Student: The target is DNA topoisomerase IV from Flavobacteriaceae, possibly just one domain of it: MSFKEGHFKTYLGERKDSSNLYRTKDLQIEYYRNQTDTFHIHWISNFEYELLKVNPKSKLDSIPFKVRITAIKNNYYKFRGAYQGSDFIQTGTTHIIQE

The starting binder is an antibody Fv with heavy (HC) and light (LC) chains, each numbered sequentially: VH: EVQLQQSGAELVKPGASVKLSCTASGFTSDINAYHWVKQRPEQGLEWIGRINLNYGDIRYDPKFQGKATITADTSSNSAYLQVSSLTSEDTAVYYCARKDDEFIPLEYWGQGTSVTVSS VL: DIQMTQTTSSLSASLGDRVTISCRASQDIDESLNWYQQKPDGTVKLLIYYADNLHSGVPSRFSGSGSGTDYSLTISNLEQEDVATYFCQQAYSELWTFGGGTKLEIK

Folding the sequences together gives this model.
């Protein structure tokens, strides 16, 4: 089971729609509502990674988004995410898409 | 050593205001946010609000809006809680707390400051 | 806002006992549930965060569990130093709320 590379869907909080994301060893490409965003992804451990937008469009985009995996299930994980230095926590789930 | 040192006990009269301080030392993370928590005698804990200096952001529980004012001073590594228009309901111990990791909640707590409002 | 309920307000147990303290949220809080210990002298410490993560330096006889609306803190092999009041707290919403506390005494 690998969450480090492949095709995934991410649901933020209680939202019913999802982002599609594709991971390589050092990039994550996300598609959401007709927008495409590319992030550098850096795995700190098997349960922690950081995202940094490749082409930032705001001050917030220039700040690393830290992700901590809090539960792993058969085909998805739960996570808590936060911008560096923020005390606002974004929760969500990321699901493996087999194709 | 990580430490939050709070100001000393206060005996104040109804209708007055009080300003409590909380000074941080030994923190190593980028997080610069202070939380305040109230505990009335023989009661539970109530979150008052917090200030995040990284983003210039202040949040209050609505029941403390207008009663409490949270400020901070980065040059002295200190946060402050002002409680105005004091009544007997404001008699409590007030704690400050601070995170040192984005994902770990109130990791460090001050020793608490006792405020007594007496007629 | 999210109400946190600890139905047991006080609890008496013997040294070496296993005790469980319950906490219920008024809605699903997705394991965003923390446990704090308040000693009789007023000192407050974080024990467990995000339902089941043991904070650094907390003895392993403490553990947390739960999901959805129902959570618990378990203390195994109770020691004299565990005399305290235990509070749960949700961090799911921006308006953090605590349970009413459970006071633990050794008989």
């Amino acid at each position: 089971m690998s969450f480090k590379e492949g095709h995934f869907k991410t649901y933020l909080g209680e939202r019913k729609d999802s982002s599609n994301l594709y991971r390589t060893k050092d990039l994550q490409i996300e598609y959401y509502r007709n927008q495409t965003d590319t992030f550098h992804i850096h795995w700190i451990s098997n349960f922690e990674y950081e995202l940094l937008k490749v082409n930032p469009k705001s001050k917030l985009d220039s700040i690393p988004f830290k992700v901590r995996i809090t539960a792993i299930k058969n085909n998805y994980y739960k996570f808590r995410g936060a911008y560096q230095g923020s005390d606002f926590i974004q929760t969500g789930t990321t699901h493996i898409i087999q194709e | 050593e990580v430490q939050l040192q709070q100001s000393g006990a206060e005996l104040v009269k109804p209708g007055a205001s009080v300003k409590l301080s909380c000074t941080a030392s030994g923190f190593t993370s980028d997080i610069n946010a202070y939380h305040w928590v109230k505990q009335r005698p023989e009661q539970g804990l109530e979150w008052i609000g917090r200030i995040n200096l990284n983003y210039g952001d202040i949040r209050y529980d609505p029941k403390f809006q207008g009663k409490a004012t949270i400020t901070a001073d980065t040059s002295s590594n200190s946060a402050y809680l002002q409680v105005s228009s004091l009544t007997s309901e404001d008699t409590a111990v007030y704690y400050c707390a601070r995170k040192d990791d984005e994902f770990i909640p109130l990791e460090y707590w001050g020793q608490g400051t006792s405020v007594t409002v007496s007629s | 806002d999210i109400q946190m309920t600890q139905t047991t307000s006080s609890l008496s147990a013997s040294l070496g006992d296993r005790v469980t303290i319950s906490c219920r949220a008024s809605q699903d809080i997705d394991e965003s549930l923390n446990w704090y210990q308040q000693k009789p002298d007023g000192t407050v410490k974080l024990l467990i965060y995000y339902a089941d993560n043991l904070h650094s330096g907390v003895p392993s006889r403490f553990s947390g569990s739960g999901s959805g609306t129902d959570y618990s803190l378990t203390i195994s092999n109770l020691e004299q130093e565990d005399v305290a009041t235990y509070f749960c707290q949700q961090a799911y919403s921006e308006l953090w709320t605590f349970g009413g506390g459970t006071k633990l005494e050794i008989k």

Where do they meet?

Tutor: On target strands bearing Lys66, Arg68, Lys78 and Arg80, and on loops, including the one from Gln84 to Ile89. All structures and outcomes here are computed, not measured. Binder residues carry HC or LC; unprefixed residues are the target's.

Student: Is HC Phe103Trp, in CDR-H3, predicted to strengthen or weaken binding?

Tutor: Predicted to strengthen it, so it becomes the reference. The phenylalanine lies against Lys66, Arg68, Arg80, Gly81, Ala82 and Ile89; tryptophan keeps these and adds Val67. Its broader ring probably covers the strands better, although HC Asp101 loses a salt bridge to Arg68.

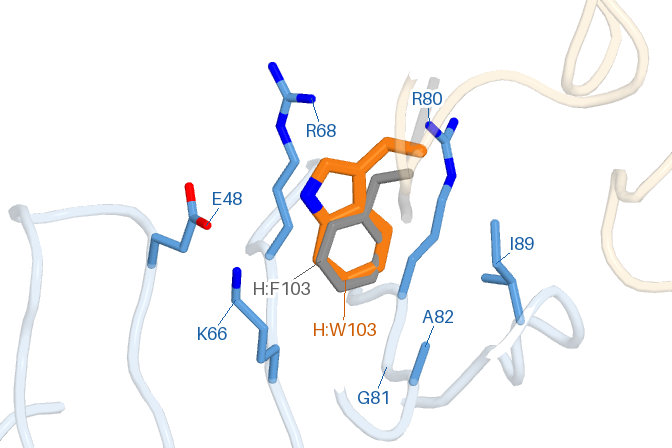
HC Phe103Trp near Lys66, Arg68 and Arg80, with the old side chain gray, the new orange and target residues blue. Here and below, any dashes link polar atoms that lie close in one sampled model; only those that persist from model to model count as bonds in the text.

Student: Does LC Glu31Phe, in CDR-L1, reduce affinity?

Tutor: Yes, predicted affinity falls sharply. The glutamate forms a salt bridge with Lys78, which phenylalanine cannot do. The variant has no reliable modelled placement, so blaming that loss is an inference.

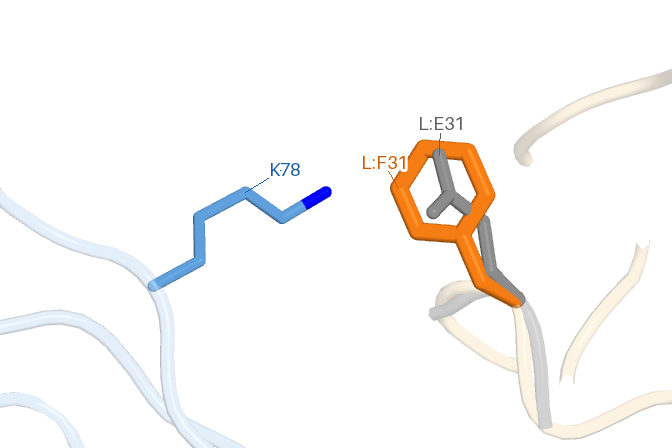
LC Glu31Phe near Lys78, overlaid on the reference pose.

Student: Is binding preserved, improved or reduced after LC Ala91Trp, in CDR-L3?

Tutor: Greatly reduced, in the prediction. Alanine just grazes Phe88 and Ile89, and with tryptophan the binding geometry becomes uncertain. There may be no room for the ring.

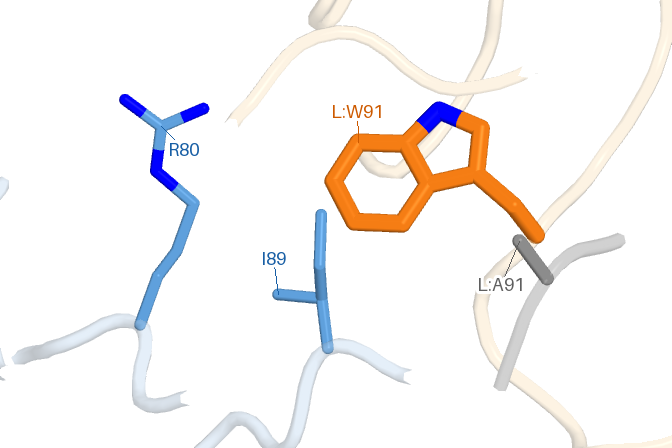
LC Ala91Trp near Arg80 and Ile89.

Student: Does neighboring LC Tyr92Trp make the binder stick better?

Tutor: No, predicted binding stays roughly where it is. Tyrosine hydrogen-bonds to the Gly13 backbone and rests on Glu14. Tryptophan drops the bond but lies against both residues.

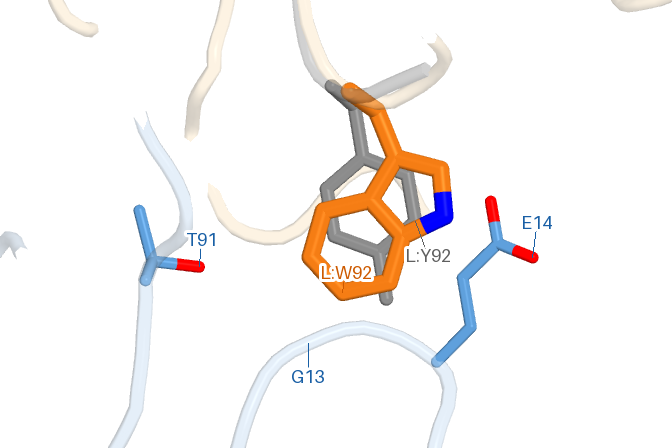
LC Tyr92Trp near Gly13 and Glu14.

Student: Does HC Trp103Asp strengthen or weaken the complex?

Tutor: It weakens the modelled complex severely, leaving no dependable pose. An acid might seem suited to Lys66, Arg68 and Arg80, but little aspartate presumably cannot replace a ring lying across them.

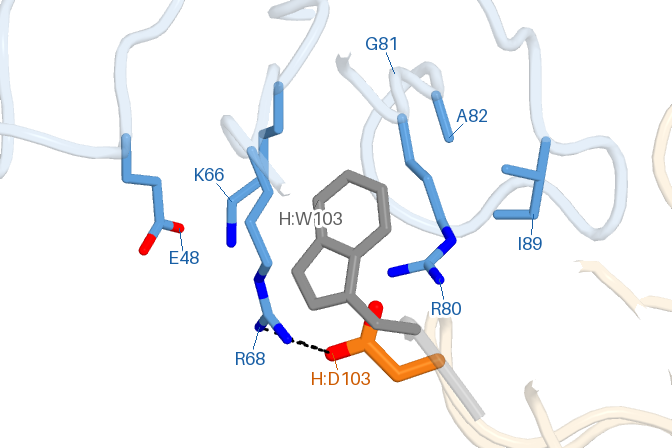
HC Trp103Asp near Lys66, Arg68 and Arg80.

Student: Is LC Tyr92Leu predicted to strengthen or weaken binding?

Tutor: Neither; predicted binding is about the same. Leucine keeps the Glu14 contact without bonding to Gly13, so neither that bond nor an aromatic ring seems necessary.

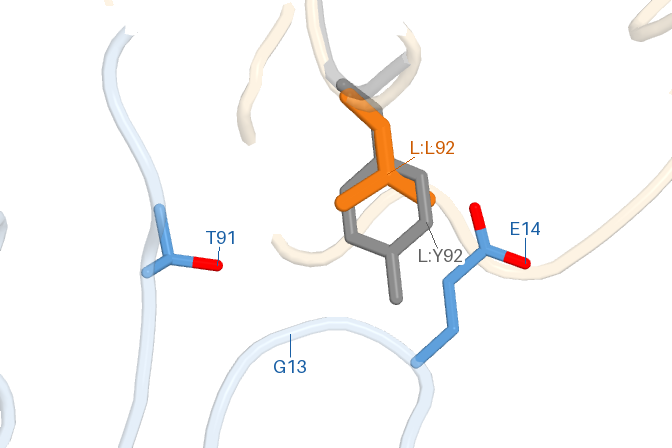
LC Tyr92Leu near Gly13 and Glu14.

Student: Does HC Asn52Thr, in CDR-H2, reduce affinity?

Tutor: Yes, predicted affinity drops steeply. Asparagine hydrogen-bonds to Asp87 and the Gly85 backbone, while the variant cannot be placed with confidence. Shorter, branched threonine probably cannot bridge those partners.

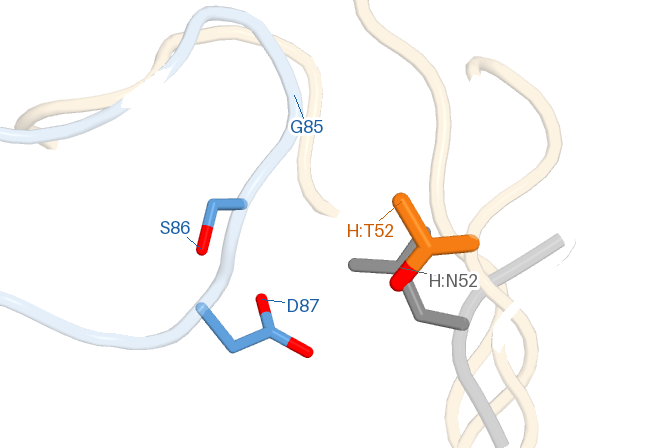
HC Asn52Thr near Gly85, Ser86 and Asp87.

Student: Is binding preserved, improved or reduced after nearby HC Asn54Gln?

Tutor: Reduced, by prediction. Asparagine sits against Gly85, whereas glutamine only brushes Gln84 and Gly85, and HC Asn52 loses its bond to Asp87. The extra length may disturb a close fit.

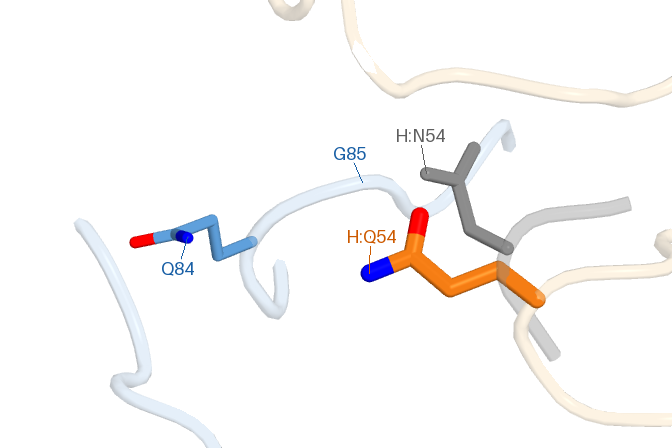
HC Asn54Gln near Gln84 and Gly85.

Student: Does LC Glu94Lys, in CDR-L3, make the binder stick better?

Tutor: Yes, it improves predicted binding and joins HC Trp103 in the reference. Both side chains lie against Phe88, but now HC Arg50 and HC Arg59 do too, and HC Ile31 reaches Asp87. Reversing the charge may help this acidic loop settle in, though the lysine makes no salt bridge with it.

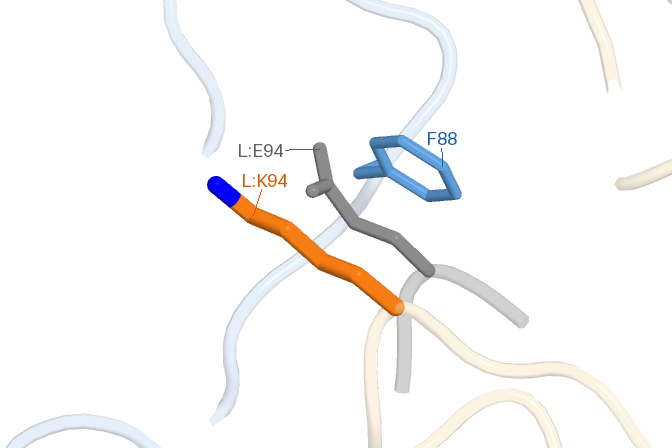
LC Glu94Lys beside Phe88.

Student: Does HC Arg50Tyr, in CDR-H2, strengthen or weaken the complex?

Tutor: Neither, in the model, so the arginine stays. Tyrosine gives up the salt bridge to Asp87 but still presses against Asp87 and Phe88. HC Ile31 and HC Ala33 lose contacts, perhaps offset by HC His35 packing on Asp87 and HC Lys99 bonding to the Ser86 backbone.

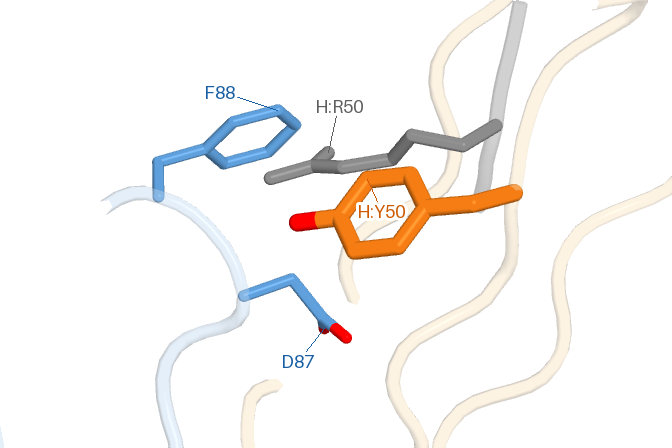
HC Arg50Tyr near Asp87 and Phe88.

Student: Is HC Trp103Met predicted to strengthen or weaken binding?

Tutor: Predicted to weaken it greatly. Methionine retains most of the tryptophan's partners but misses Ala82 and Ile89, while HC Arg50 and HC Arg59 leave Phe88. A flexible hydrophobic chain seems a poor substitute for a broad, rigid ring.

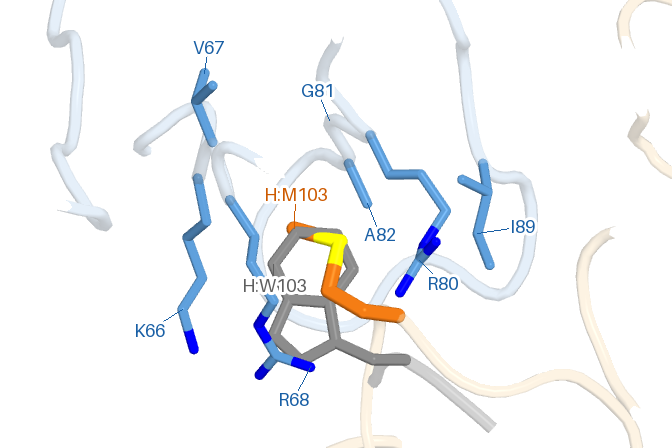
HC Trp103Met near Arg68, Arg80, Ala82 and Ile89.

Student: Does LC Ser32Phe, in CDR-L1, reduce affinity?

Tutor: Yes, by a large predicted margin. Serine hardly reaches Thr91, whereas phenylalanine meets Arg80, Ile89 and Thr91. But HC Ile31 loses Asp87, and HC Arg50 and HC Arg59 lose Phe88. The added bulk may shift the binder against that loop.

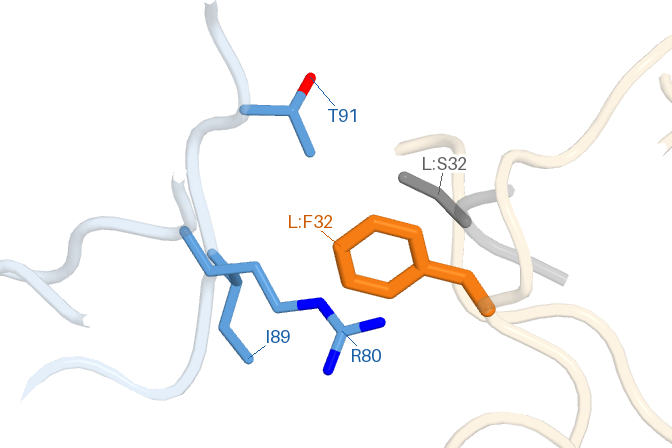
LC Ser32Phe near Arg80, Ile89 and Thr91.

Student: Is binding preserved, improved or reduced after LC Ser93Gly, in CDR-L3?

Tutor: Reduced, as modelled. Serine skims Glu14, and glycine skims Glu14 and Phe88, so the contacts do not explain it. Glycine might loosen the binder's loop.

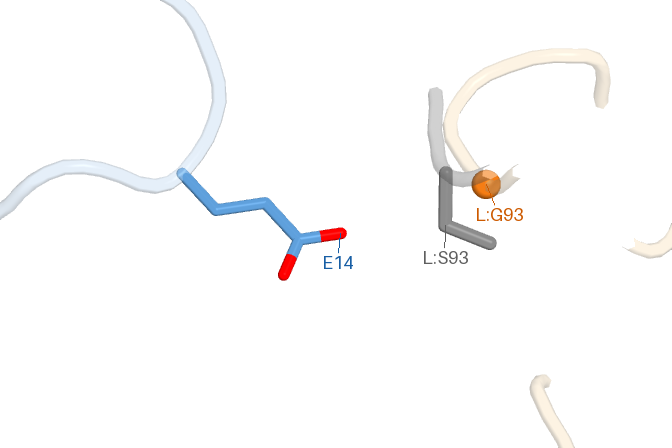
LC Ser93Gly near Glu14.

Student: Does HC Ile31Trp, in CDR-H1, make the binder stick better?

Tutor: No, predicted binding is much worse. Isoleucine fits against Gly85 and Asp87; tryptophan meets Gln84 and Gly85 instead, and HC Trp103 loses Ala82. The ring is probably too bulky to nestle beside Asp87.

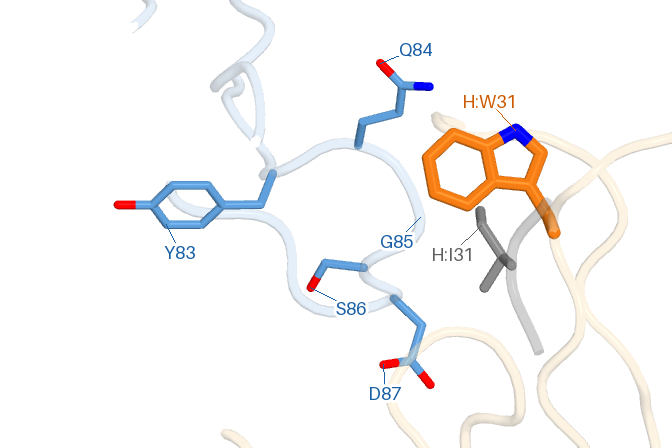
HC Ile31Trp near Gln84, Gly85 and Asp87.

Student: Does HC Arg50Lys strengthen or weaken the complex?

Tutor: It weakens the predicted complex. Lysine keeps the Asp87 salt bridge but loses Phe88, as do HC Arg59 and LC Trp96. Given the tyrosine result, a flat group against Phe88 appears to matter more than positive charge.

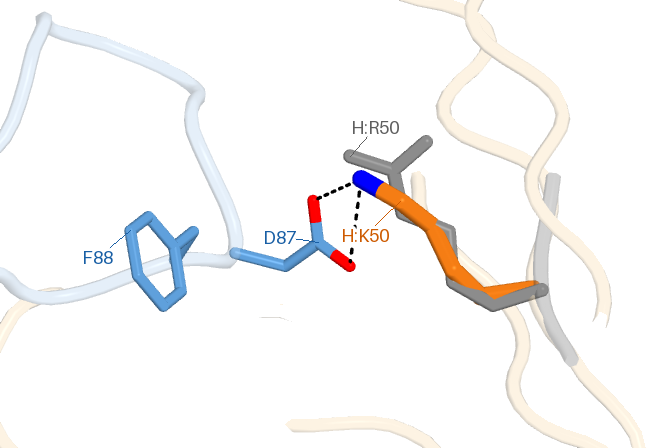
HC Arg50Lys near Asp87 and Phe88.

Student: Is HC Glu102Ile, in CDR-H3, predicted to strengthen or weaken binding?

Tutor: Predicted to strengthen it, and the reference takes it on. Glutamate touches Lys66 and forms a salt bridge with it. Isoleucine packs against Lys66 and Ala82, taking over the latter from HC Trp103. Nonpolar packing may be worth more here than a charge pair that must compete with water.

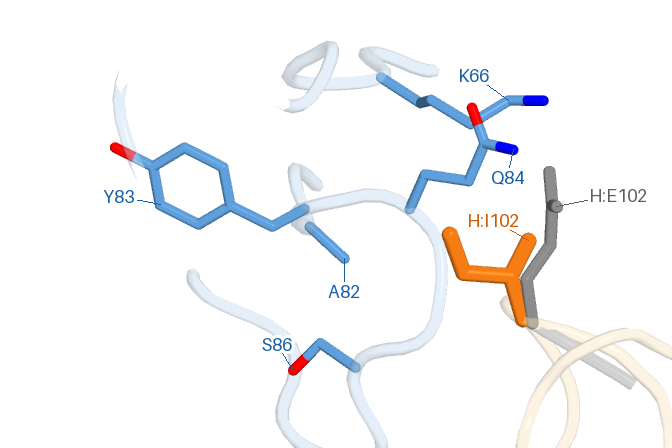
HC Glu102Ile near Lys66 and Ala82.

Student: Does HC Arg50Asp reduce affinity?

Tutor: Yes, predicted affinity falls. Arginine's packing and salt bridge give way to a negative charge close to Asp87, which likely repels it. As with lysine, this position, HC Arg59 and LC Trp96 all lose Phe88.

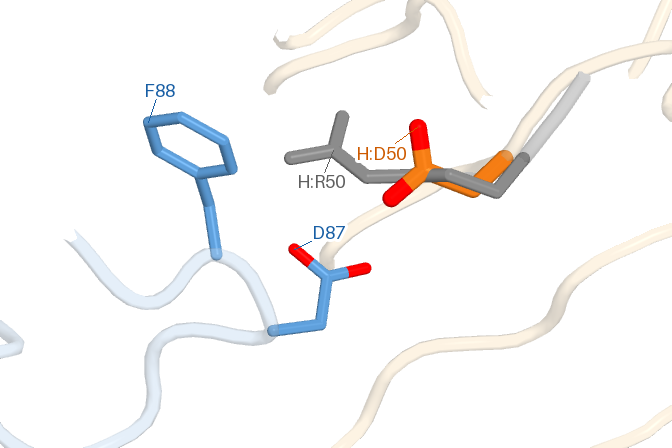
HC Arg50Asp near Asp87 and Phe88.

Student: Which design comes out best across the rounds?

Tutor: The one with three changes: HC Phe103Trp, HC Glu102Ile and LC Glu94Lys. It is predicted to bind far better than the start, with a confidently modelled interface. Its sequence is: VH: EVQLQQSGAELVKPGASVKLSCTASGFTSDINAYHWVKQRPEQGLEWIGRINLNYGDIRYDPKFQGKATITADTSSNSAYLQVSSLTSEDTAVYYCARKDDIWIPLEYWGQGTSVTVSS VL: DIQMTQTTSSLSASLGDRVTISCRASQDIDESLNWYQQKPDGTVKLLIYYADNLHSGVPSRFSGSGSGTDYSLTISNLEQEDVATYFCQQAYSKLWTFGGGTKLEIK

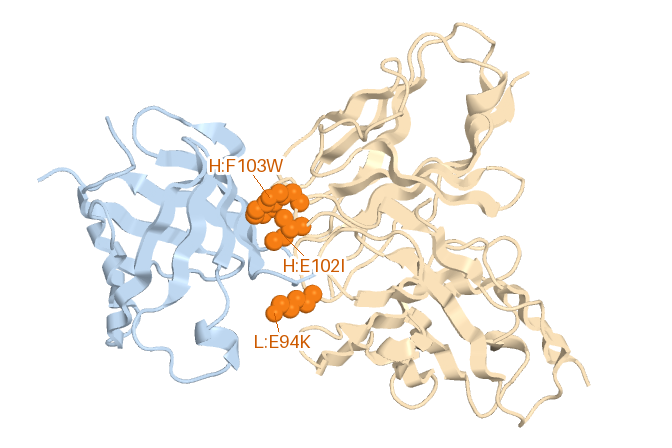
The whole final complex, with the target pale blue, the binder pale orange and the changed side chains as orange spheres.

Student: So what does this target want from a binder?

Tutor: On the strands, the predictions favor a large aromatic at HC 103, ideally tryptophan, across Lys66, Arg68 and Arg80. They also favor nonpolar isoleucine at HC 102 against Ala82, and keeping LC Glu31 paired with Lys78.

Around Gly85, Asp87 and Phe88, they favor asparagines at HC 52 and HC 54, isoleucine at HC 31, flat arginine or tyrosine at HC 50, and lysine over glutamate at LC 94. LC 92 accepts tyrosine, tryptophan or leucine.

They disfavor bulky rings at HC 31, LC 31, LC 32 and LC 91, glycine at LC 93, lysine or aspartate at HC 50, and giving up the ring at HC 103.